# Antibody Fv variants against a Paenibacillus Knr4/Smi1-like protein

The target is the Knr4/Smi1-like domain-containing protein from Paenibacillus.

Target sequence: MSNMQIENIQKYYGIVFPHEYLEFQREAGGKAFDVIEYGDVIDWEIRFSILDDQFIENNINMVDDVNPDPRRIIPFAWSVSSGNNYFLDYRKNSESPAVLVMDHEEAMVREDAESESETPEQAQQLLEENVREIAANFNAFIACLKARSSNPVE

Starting Fv, numbered sequentially along each chain: VH: QVQLVQSGAEVKKPGSSVKVSCKASGGSFKLMIIHWVRQAPGQGLEWMGEIIIILDEADYNQRFKGRVTITADESTSTAYMELSSLRSEDTAVYYCARFSSSYDDDGRHIWGQGTLVTVSS VL: DIVMTQTPLSLSVTPGQPASISCRSSQSLLYDGYNTLLHWYLQKPGQSPQLLIYEASNRASGVPDRFSGSGSGTDFTLKISRVEAEDVGVYYCMQNLDLPLTFGQGTKLEIK

A model of the two together, with the target as the first chain:
């Protein structure tokens, strides 16, 4: 992955990735993490997305049909175990995006949301229910992580 | 750009402990993951464990369980590996390393210069 | 643990001739459907390992284009199109998909 590929992704979406995300992701590589919320493990084995020349097309093919705003809610991690996706949400603060989580099993695709709705606004609301905020920004999200051990408790 | 500089060679007796330091310069130490790898004379490379600095979380290769402790000191940008209950077969060069992936075309996999630990009576 | 198996364990090559080193993993090293967490190092005599190839096929900065990596899944190959005297050392493959991180046994390359 080169700085050129990251710049191309940022230009496509019109965003700047948080500095802490880029630095931590560089170090994390293939490492997986569990997600802790209010003292409980709520998700297992999340991995950071590789920011390469397939990133945009992968989002289009795999995630955008459940994403309420694919141009401003940008995937950055996923769970190998649950299939859940994690996003940077640039809609309210472009310099400090919030972190959202999408429950893979409960996410409604755009086509279904549209067919169940009488107005575009209703369909959009159904898609908004696919995600919830888990952290105010990426640094707060790091505090929710626990690295997976080579010696798991089980 | 990023460099890992290790402490000097040590000679130890069986049953004692050794603590090797790894000072990082360049980059944001708090965001690093520091790995430890050893190489016995004439042998291959063996991963010992890692520390995720910002989380203060270490993980170890199970074959060293109970003998290895990996720590970090953010104020000095230094990681440490301590191996206890030394045996003659622990004679090896000990490396610290970063195995970064993705963003820059240089500085991805950075290794320290190695620290020879000799265990003999 | 993911087992990494290198072949051959030793090579003796006439300068200017090609060399090929194989690495096989006990399970797929595919990360995200596209990227593979397999890396190649050269350890020259008396030195720390240095990265040659990252993510199966990408040359690290400053590595000559006579080095190339290929493969996917469980079978990987490092090729040197024309071996030079400075290429002497031990070559290792490594995976960082899963803990513990594991290395191949090494392939010692010598000039004939």
């Amino acid at each position: 992955m080169s700085n050129m590929q990251i710049e191309n992704i940022q230009k496509y979406y019109g965003i700047v990735f948080p500095h802490e995300y880029l630095e931590f992701q560089r170090e994390a590589g293939g490492k997986a993490f569990d997600v802790i919320e209010y003292g409980d493990v709520i998700d297992w084995e999340i991995r950071f997305s590789i920011l390469d020349d397939q990133f945009i097309e992968n989002n289009i093919n795999m995630v955008d049909d459940v994403n309420p705003d694919p141009r401003r809610i940008i995937p950055f991690a996923w769970s190998v175990s649950s299939g859940n996706n994690y996003f940077l949400d640039y809609r309210k603060n472009s310099e400090s995006p919030a972190v959202l989580v999408m429950d893979h099993e409960e996410a409604m695709v755009r086509e279904d949301a549209e067919s169940e709705s009488e107005t575009p606004e209703q369909a959009q609301q159904l898609l908004e229910e696919n995600v919830r905020e888990i952290a105010a920004n990426f640094n707060a999200f790091i505090a929710c992580l626990k690295a997976r051990s080579s010696n798991p408790v089980e | 750009q990023v460099q890992l500089v290790q402490s000097g060679a040590e000679v130890k007796k069986p049953g004692s402990s050794v603590k090797v330091s790894c000072k990082a310069s360049g980059g944001s130490f708090k965001l690093m993951i520091i790995h430890w790898v050893r190489q016995a004379p004439g042998q291959g490379l063996e991963w010992m464990g890692e520390i995720i600095i910002i989380l203060d979380e270490a993980d170890y290769n199970q074959r060293f369980k109970g003998r290895v402790t990996i720590t970090a000191d953010e104020s000095t940008s230094t990681a440490y590996m301590e191996l206890s209950s030394l045996r003659s077969e622990d004679t090896a060069v000990y490396y610290c390393a970063r195995f970064s992936s993705s963003y820059d075309d240089d500085g991805r996999h950075i290794w320290g210069q190695g620290t020879l630990v000799t265990v003999s009576s | 643990d993911i087992v990494m198996t290198q072949t051959p364990l030793s090579l003796s090559v006439t300068p200017g001739q090609p060399a090929s080193i194989s690495c096989r993993s006990s399970q797929s090293l595919l990360y995200d459907g596209y990227n593979t967490l397999l890396h190649w190092y050269l350890q020259k005599p008396g030195q720390s390992p240095q990265l040659l190839i990252y993510e199966a096929s990408n040359r690290a900065s400053g590595v000559p284009d006579r080095f190339s990596g290929s493969g996917s899944g469980t079978d990987f190959t490092l090729k040197i199109s024309r071996v030079e005297a400075e290429d002497v050392g031990v070559y290792y493959c490594m995976q960082n998909l899963d803990l513990p991180l594991t290395f191949g046994q090494g392939t010692k390359l010598e000039i004939k």

All structures and effects on binding here come from computation, not from experiment.

## 1. Heavy R98L

Under heavy R98L, in CDR-H3, the predicted affinity moves sharply downward. Heavy Arg98 forms a salt bridge with target Glu27, although it also lies near the like charge of target Arg26. The mutant cannot be placed reliably on the target, so its contacts are unknown. The salt bridge, which leucine cannot make, is probably worth more than relief from the repulsion. Arg98 stays.

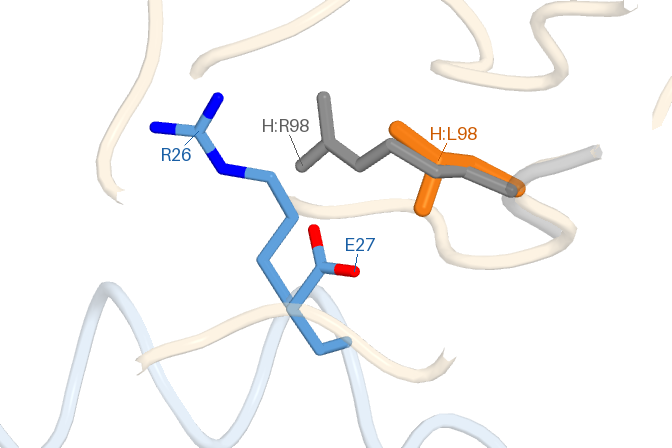
Heavy R98L laid onto the earlier design's pose near target Arg26 and Glu27, with the old side chain gray, the new one orange and target residues blue. The close-ups each come from a single predicted structure, whose polar contacts are dashed; the text follows the consensus of the predictions, so the two can differ.

## 2. Heavy L31F

For heavy L31F, in CDR-H1, the computed effect on binding is strongly favorable. Leucine rests against target Glu23, whereas phenylalanine also reaches Glu20 and Phe24 on the same helix. The broad ring likely covers this surface better and gives target Phe24 an aromatic partner.

Among the shifts elsewhere, heavy Ile52 loses contact with target Phe24, and heavy Tyr103 gains a hydrogen bond to the backbone of target Leu22. This mutant becomes the best design so far.

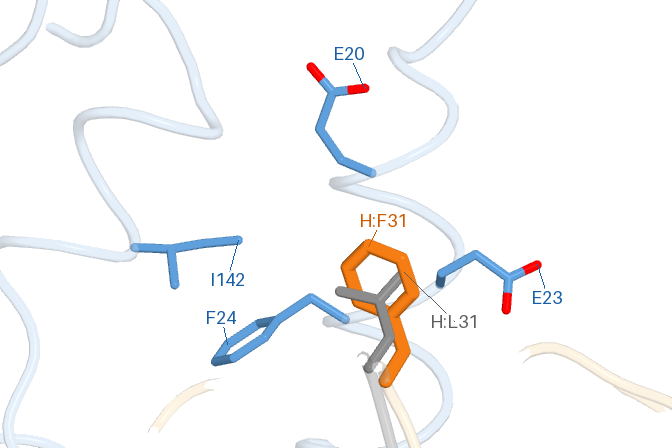
Heavy L31F with target Glu20, Glu23, Phe24 and Ile142.

## 3. Heavy I52V

Once heavy I52V is introduced in CDR-H2, the modelled interaction strengthens. Both side chains lie against target Lys31, so the differences are in the neighbors: heavy Leu55 now reaches target Leu145, while heavy Ile33 gives up its packing and backbone hydrogen bond with target Glu27. Trimming a methyl group may let the loop settle closer to the target's hydrophobic residues. The change is carried forward with heavy L31F.

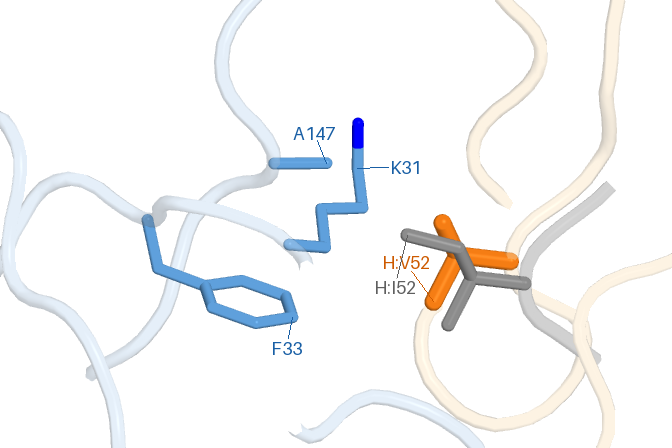
Heavy I52V with target Lys31, Phe33 and Ala147.

## 4. Light L37W

Under light L37W, in CDR-L1, the expected affinity falls. Leucine only grazes target Gly30, while tryptophan lies across Gly29, Gly30 and Ile50. However, light Tyr31 loses its contact with target Trp78 and its backbone hydrogen bond to target Arg47, which bonds to the backbone of light Leu97 instead. The bulky indole seems to gain its contacts at the expense of a well-placed neighbor. The change is dropped.

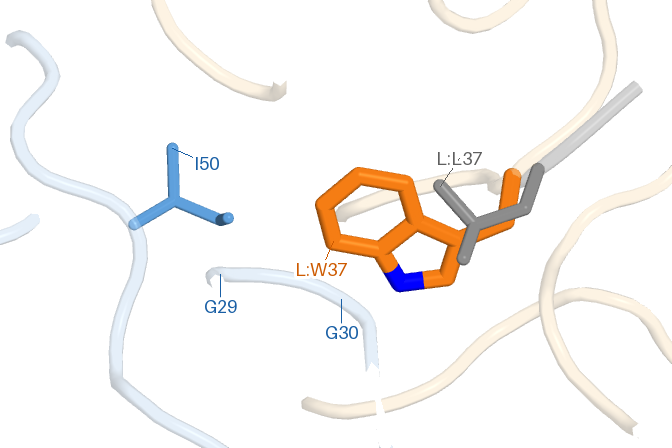
Light L37W with target Gly29, Gly30 and Ile50.

## 5. Heavy S100N

The predicted effect of heavy S100N, in CDR-H3, is essentially null. In the best design so far, the serine sits against target Arg26, and asparagine sits against the adjacent Glu27 instead. This looks like an even trade between small polar side chains. Ser100 is retained.

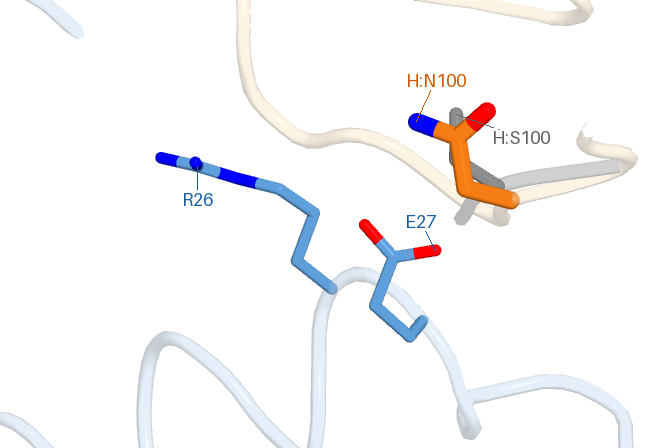
Heavy S100N with target Arg26 and Glu27.

## 6. Heavy D59S

Once heavy D59S is made in CDR-H2, the computed interaction weakens. Aspartate packs against and hydrogen-bonds to Ser149 and Ser150 in the target's C-terminal loop. Serine replaces all this with a hydrogen bond to the backbone of target Arg148, and heavy Gln62 loses touch with target Asn151. The short hydroxyl probably holds this loop less well than a carboxylate does. Asp59 stays.

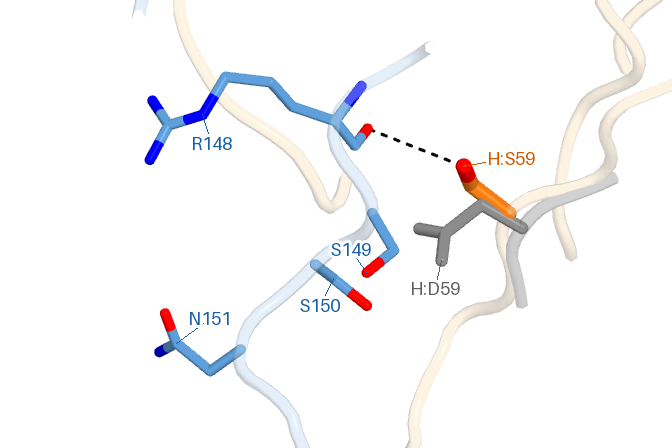
Heavy D59S with target Arg148, Ser149, Ser150 and Asn151.

## 7. Heavy D59H

Under heavy D59H, the predicted affinity moves below that of the best design so far. Histidine contacts target Ala147 and Ser149 but makes none of aspartate's hydrogen bonds to Ser149 and Ser150. Since a smaller and a larger replacement both fall short, the position appears to depend on the carboxylate as a hydrogen-bond acceptor. The mutant is set aside.

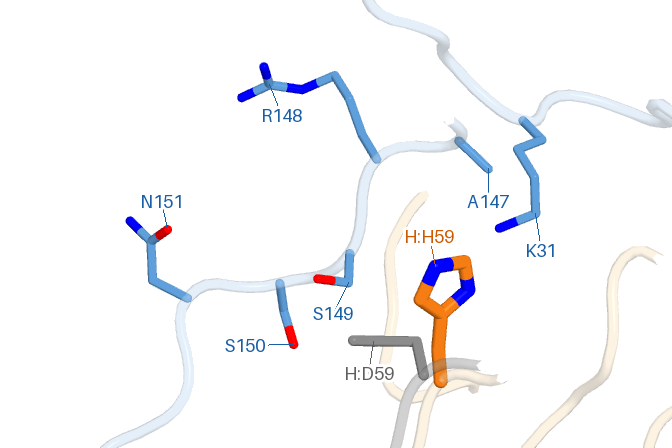
Heavy D59H with target Lys31, Ala147, Arg148, Ser149, Ser150 and Asn151.

## 8. Heavy D104I

Heavy D104I, in CDR-H3, registers as unfavorable for predicted binding. Aspartate lies against target Arg26 and forms a salt bridge with it. Isoleucine keeps the packing and adds target Ile6, but it cannot pair with the charge. The added hydrophobic contact apparently does not repay the lost salt bridge, and Asp104 is kept.

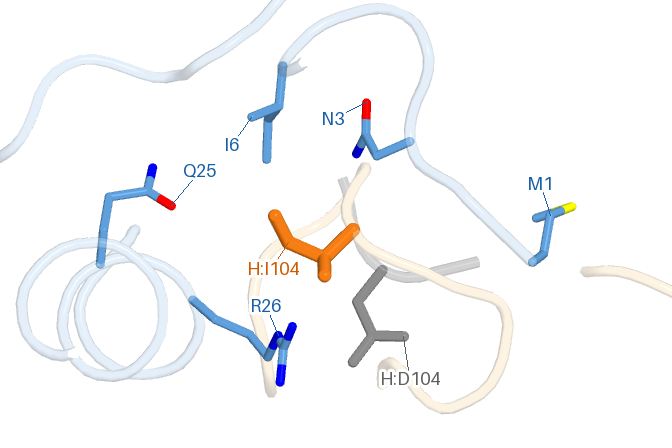
Heavy D104I with target Met1, Asn3, Ile6, Gln25 and Arg26.

## 9. Heavy L55V

Once heavy L55V is introduced in CDR-H2, the modelled interaction weakens greatly. Leucine sits on a hydrophobic patch formed by target Phe33 and Leu145. No dependable bound arrangement emerges for the mutant, so any explanation is tentative. Valine is shorter and branches nearer the backbone, and it may fail to reach the patch or may distort the loop. Leu55 remains.

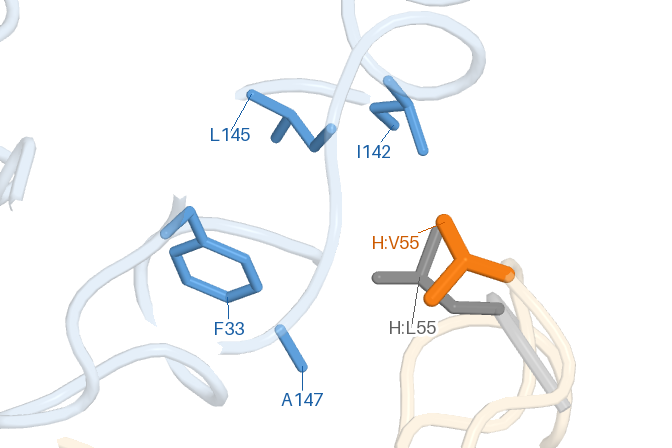
Heavy L55V with target Phe33, Ile142, Leu145 and Ala147.

## 10. Light Y34S

Under light Y34S, in CDR-L1, the computed affinity declines. Tyrosine both packs against and hydrogen-bonds to Asn58 on a target helix, while serine only brushes target Asp52 and Gln54. Serine still has a hydroxyl, but without the ring it presumably cannot span the distance to Asn58. The change is not kept.

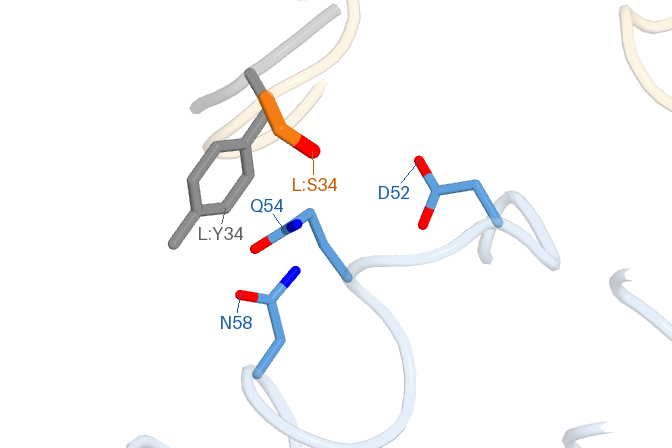
Light Y34S with target Asp52, Gln54 and Asn58.

## 11. Light N35H

For light N35H, in CDR-L1, the predicted effect on binding is favorable. Histidine does what asparagine does, resting on target Ile50 and hydrogen-bonding to target Asp52. Over in CDR-H3, heavy Asp106 gains a salt bridge with target Arg26. The imidazole may fit better between a hydrophobic and an acidic residue, but the local contacts do not explain the gain. The change joins heavy L31F + I52V in the best design so far.

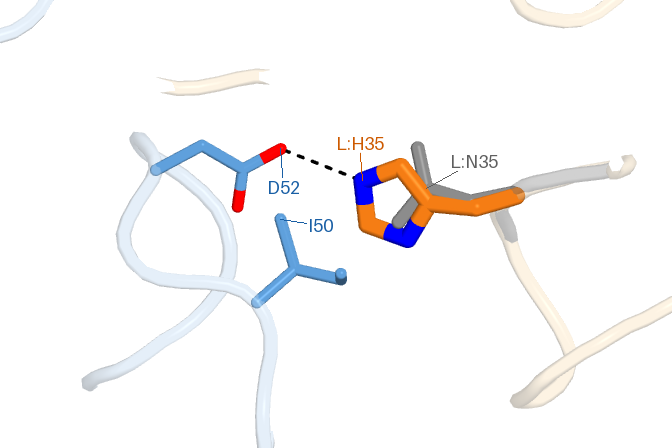
Light N35H with target Ile50 and Asp52.

## 12. Light G33I

Once light G33I is placed in CDR-L1, the modelled interaction persists at about the same strength. Glycine has no consistent contact with the target, and isoleucine only skims target Asn58. The salt bridge between heavy Asp106 and target Arg26 disappears without a clear penalty. The new side chain probably lies too far toward the rim to contribute, and Gly33 stays.

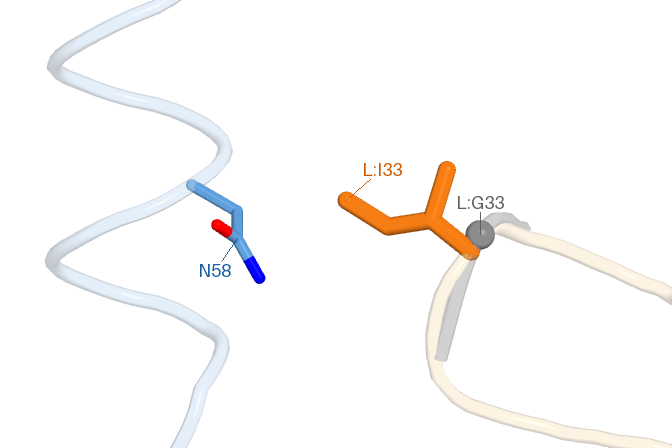
Light G33I with target Asn58.

## 13. Heavy F99M

Under heavy F99M, in CDR-H3, the expected affinity moves downward. Phenylalanine has only a glancing contact with target Glu27, and methionine has no lasting contact with the target. The neighbors rearrange: heavy Phe31 and Met32 lose their packing against Glu27, while heavy Ile33 regains packing and a backbone hydrogen bond there. The ring may support the binding loops from within, although the direct contacts cannot establish this. Phe99 is retained.

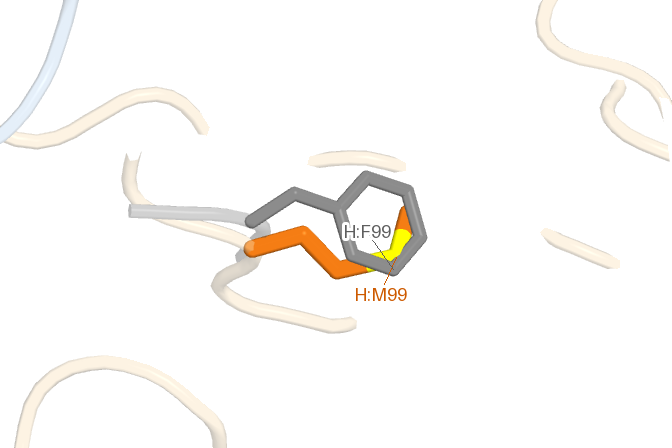
Heavy F99M, with no target residue near enough to be drawn.

## 14. Heavy Y103D

The computed effect of heavy Y103D, in CDR-H3, is close to null. Tyrosine lies against target Ile6, Gln25, Arg26 and Leu51 and hydrogen-bonds to the backbone of Leu22 and Arg26. Aspartate scarcely reaches target Met1, and heavy Asp104 and Asp106 lose their salt bridges to target Arg26.

In return, heavy Ser100 bonds to the Arg26 backbone, heavy Ser102 packs against that residue, and heavy Asp104 meets target Ser2. The loop may compensate by rearranging, but the contacts do not explain why so large a loss costs so little. The change is not carried forward.

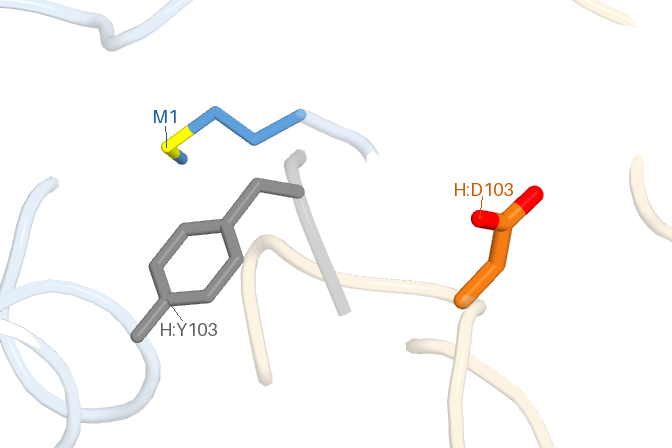
Heavy Y103D near target Met1, with the old binder laid onto the new pose.

## The final design and what the target wants

The best design overall carries heavy L31F + heavy I52V + light N35H. It is predicted to bind far better than the start, and its interface is modelled with confidence.

Final sequence: VH: QVQLVQSGAEVKKPGSSVKVSCKASGGSFKFMIIHWVRQAPGQGLEWMGEIVIILDEADYNQRFKGRVTITADESTSTAYMELSSLRSEDTAVYYCARFSSSYDDDGRHIWGQGTLVTVSS VL: DIVMTQTPLSLSVTPGQPASISCRSSQSLLYDGYHTLLHWYLQKPGQSPQLLIYEASNRASGVPDRFSGSGSGTDFTLKISRVEAEDVGVYYCMQNLDLPLTFGQGTKLEIK

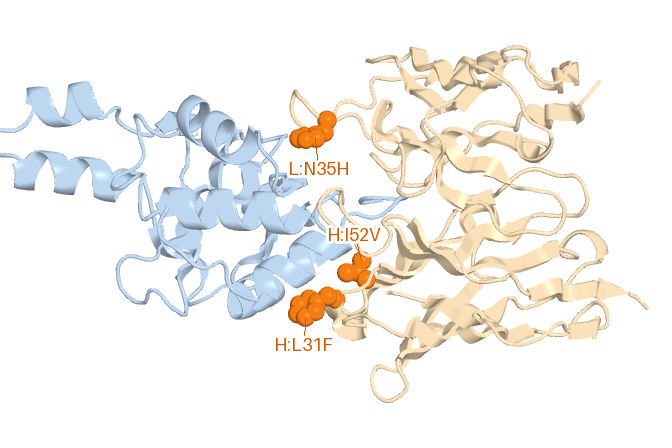
The whole final complex, with the target pale blue, the binder pale orange and the side chains from heavy L31F + heavy I52V + light N35H as orange spheres.

Along the target helix from Glu20 to Ala28, the predictions favor aromatic packing and matched charges. That means phenylalanine at heavy 31 against target Phe24 and its neighbors, arginine at heavy 98 for target Glu27, and aspartate at heavy 104 for target Arg26. Phenylalanine is also preferred to methionine at heavy 99, despite its slight direct contact.

In CDR-H2, they favor hydrophobic side chains of particular sizes: valine at heavy 52 beside target Lys31, and leucine at heavy 55 on target Phe33 and Leu145. Aspartate at heavy 59 suits the serines of the target's C-terminal loop. In CDR-L1, they favor tyrosine at light 34 for target Asn58 and histidine at light 35 for target Ile50 and Asp52, with light Tyr31 left in place against target Arg47 and Trp78.

The predictions argue against trading the salt bridges at heavy 98 and 104 for hydrophobic side chains, shortening heavy 55 or light 34, removing the carboxylate at heavy 59, or putting tryptophan at light 37. Heavy 100, heavy 103 and light 33 tolerate the replacements tried, but with no clear gain in predicted binding.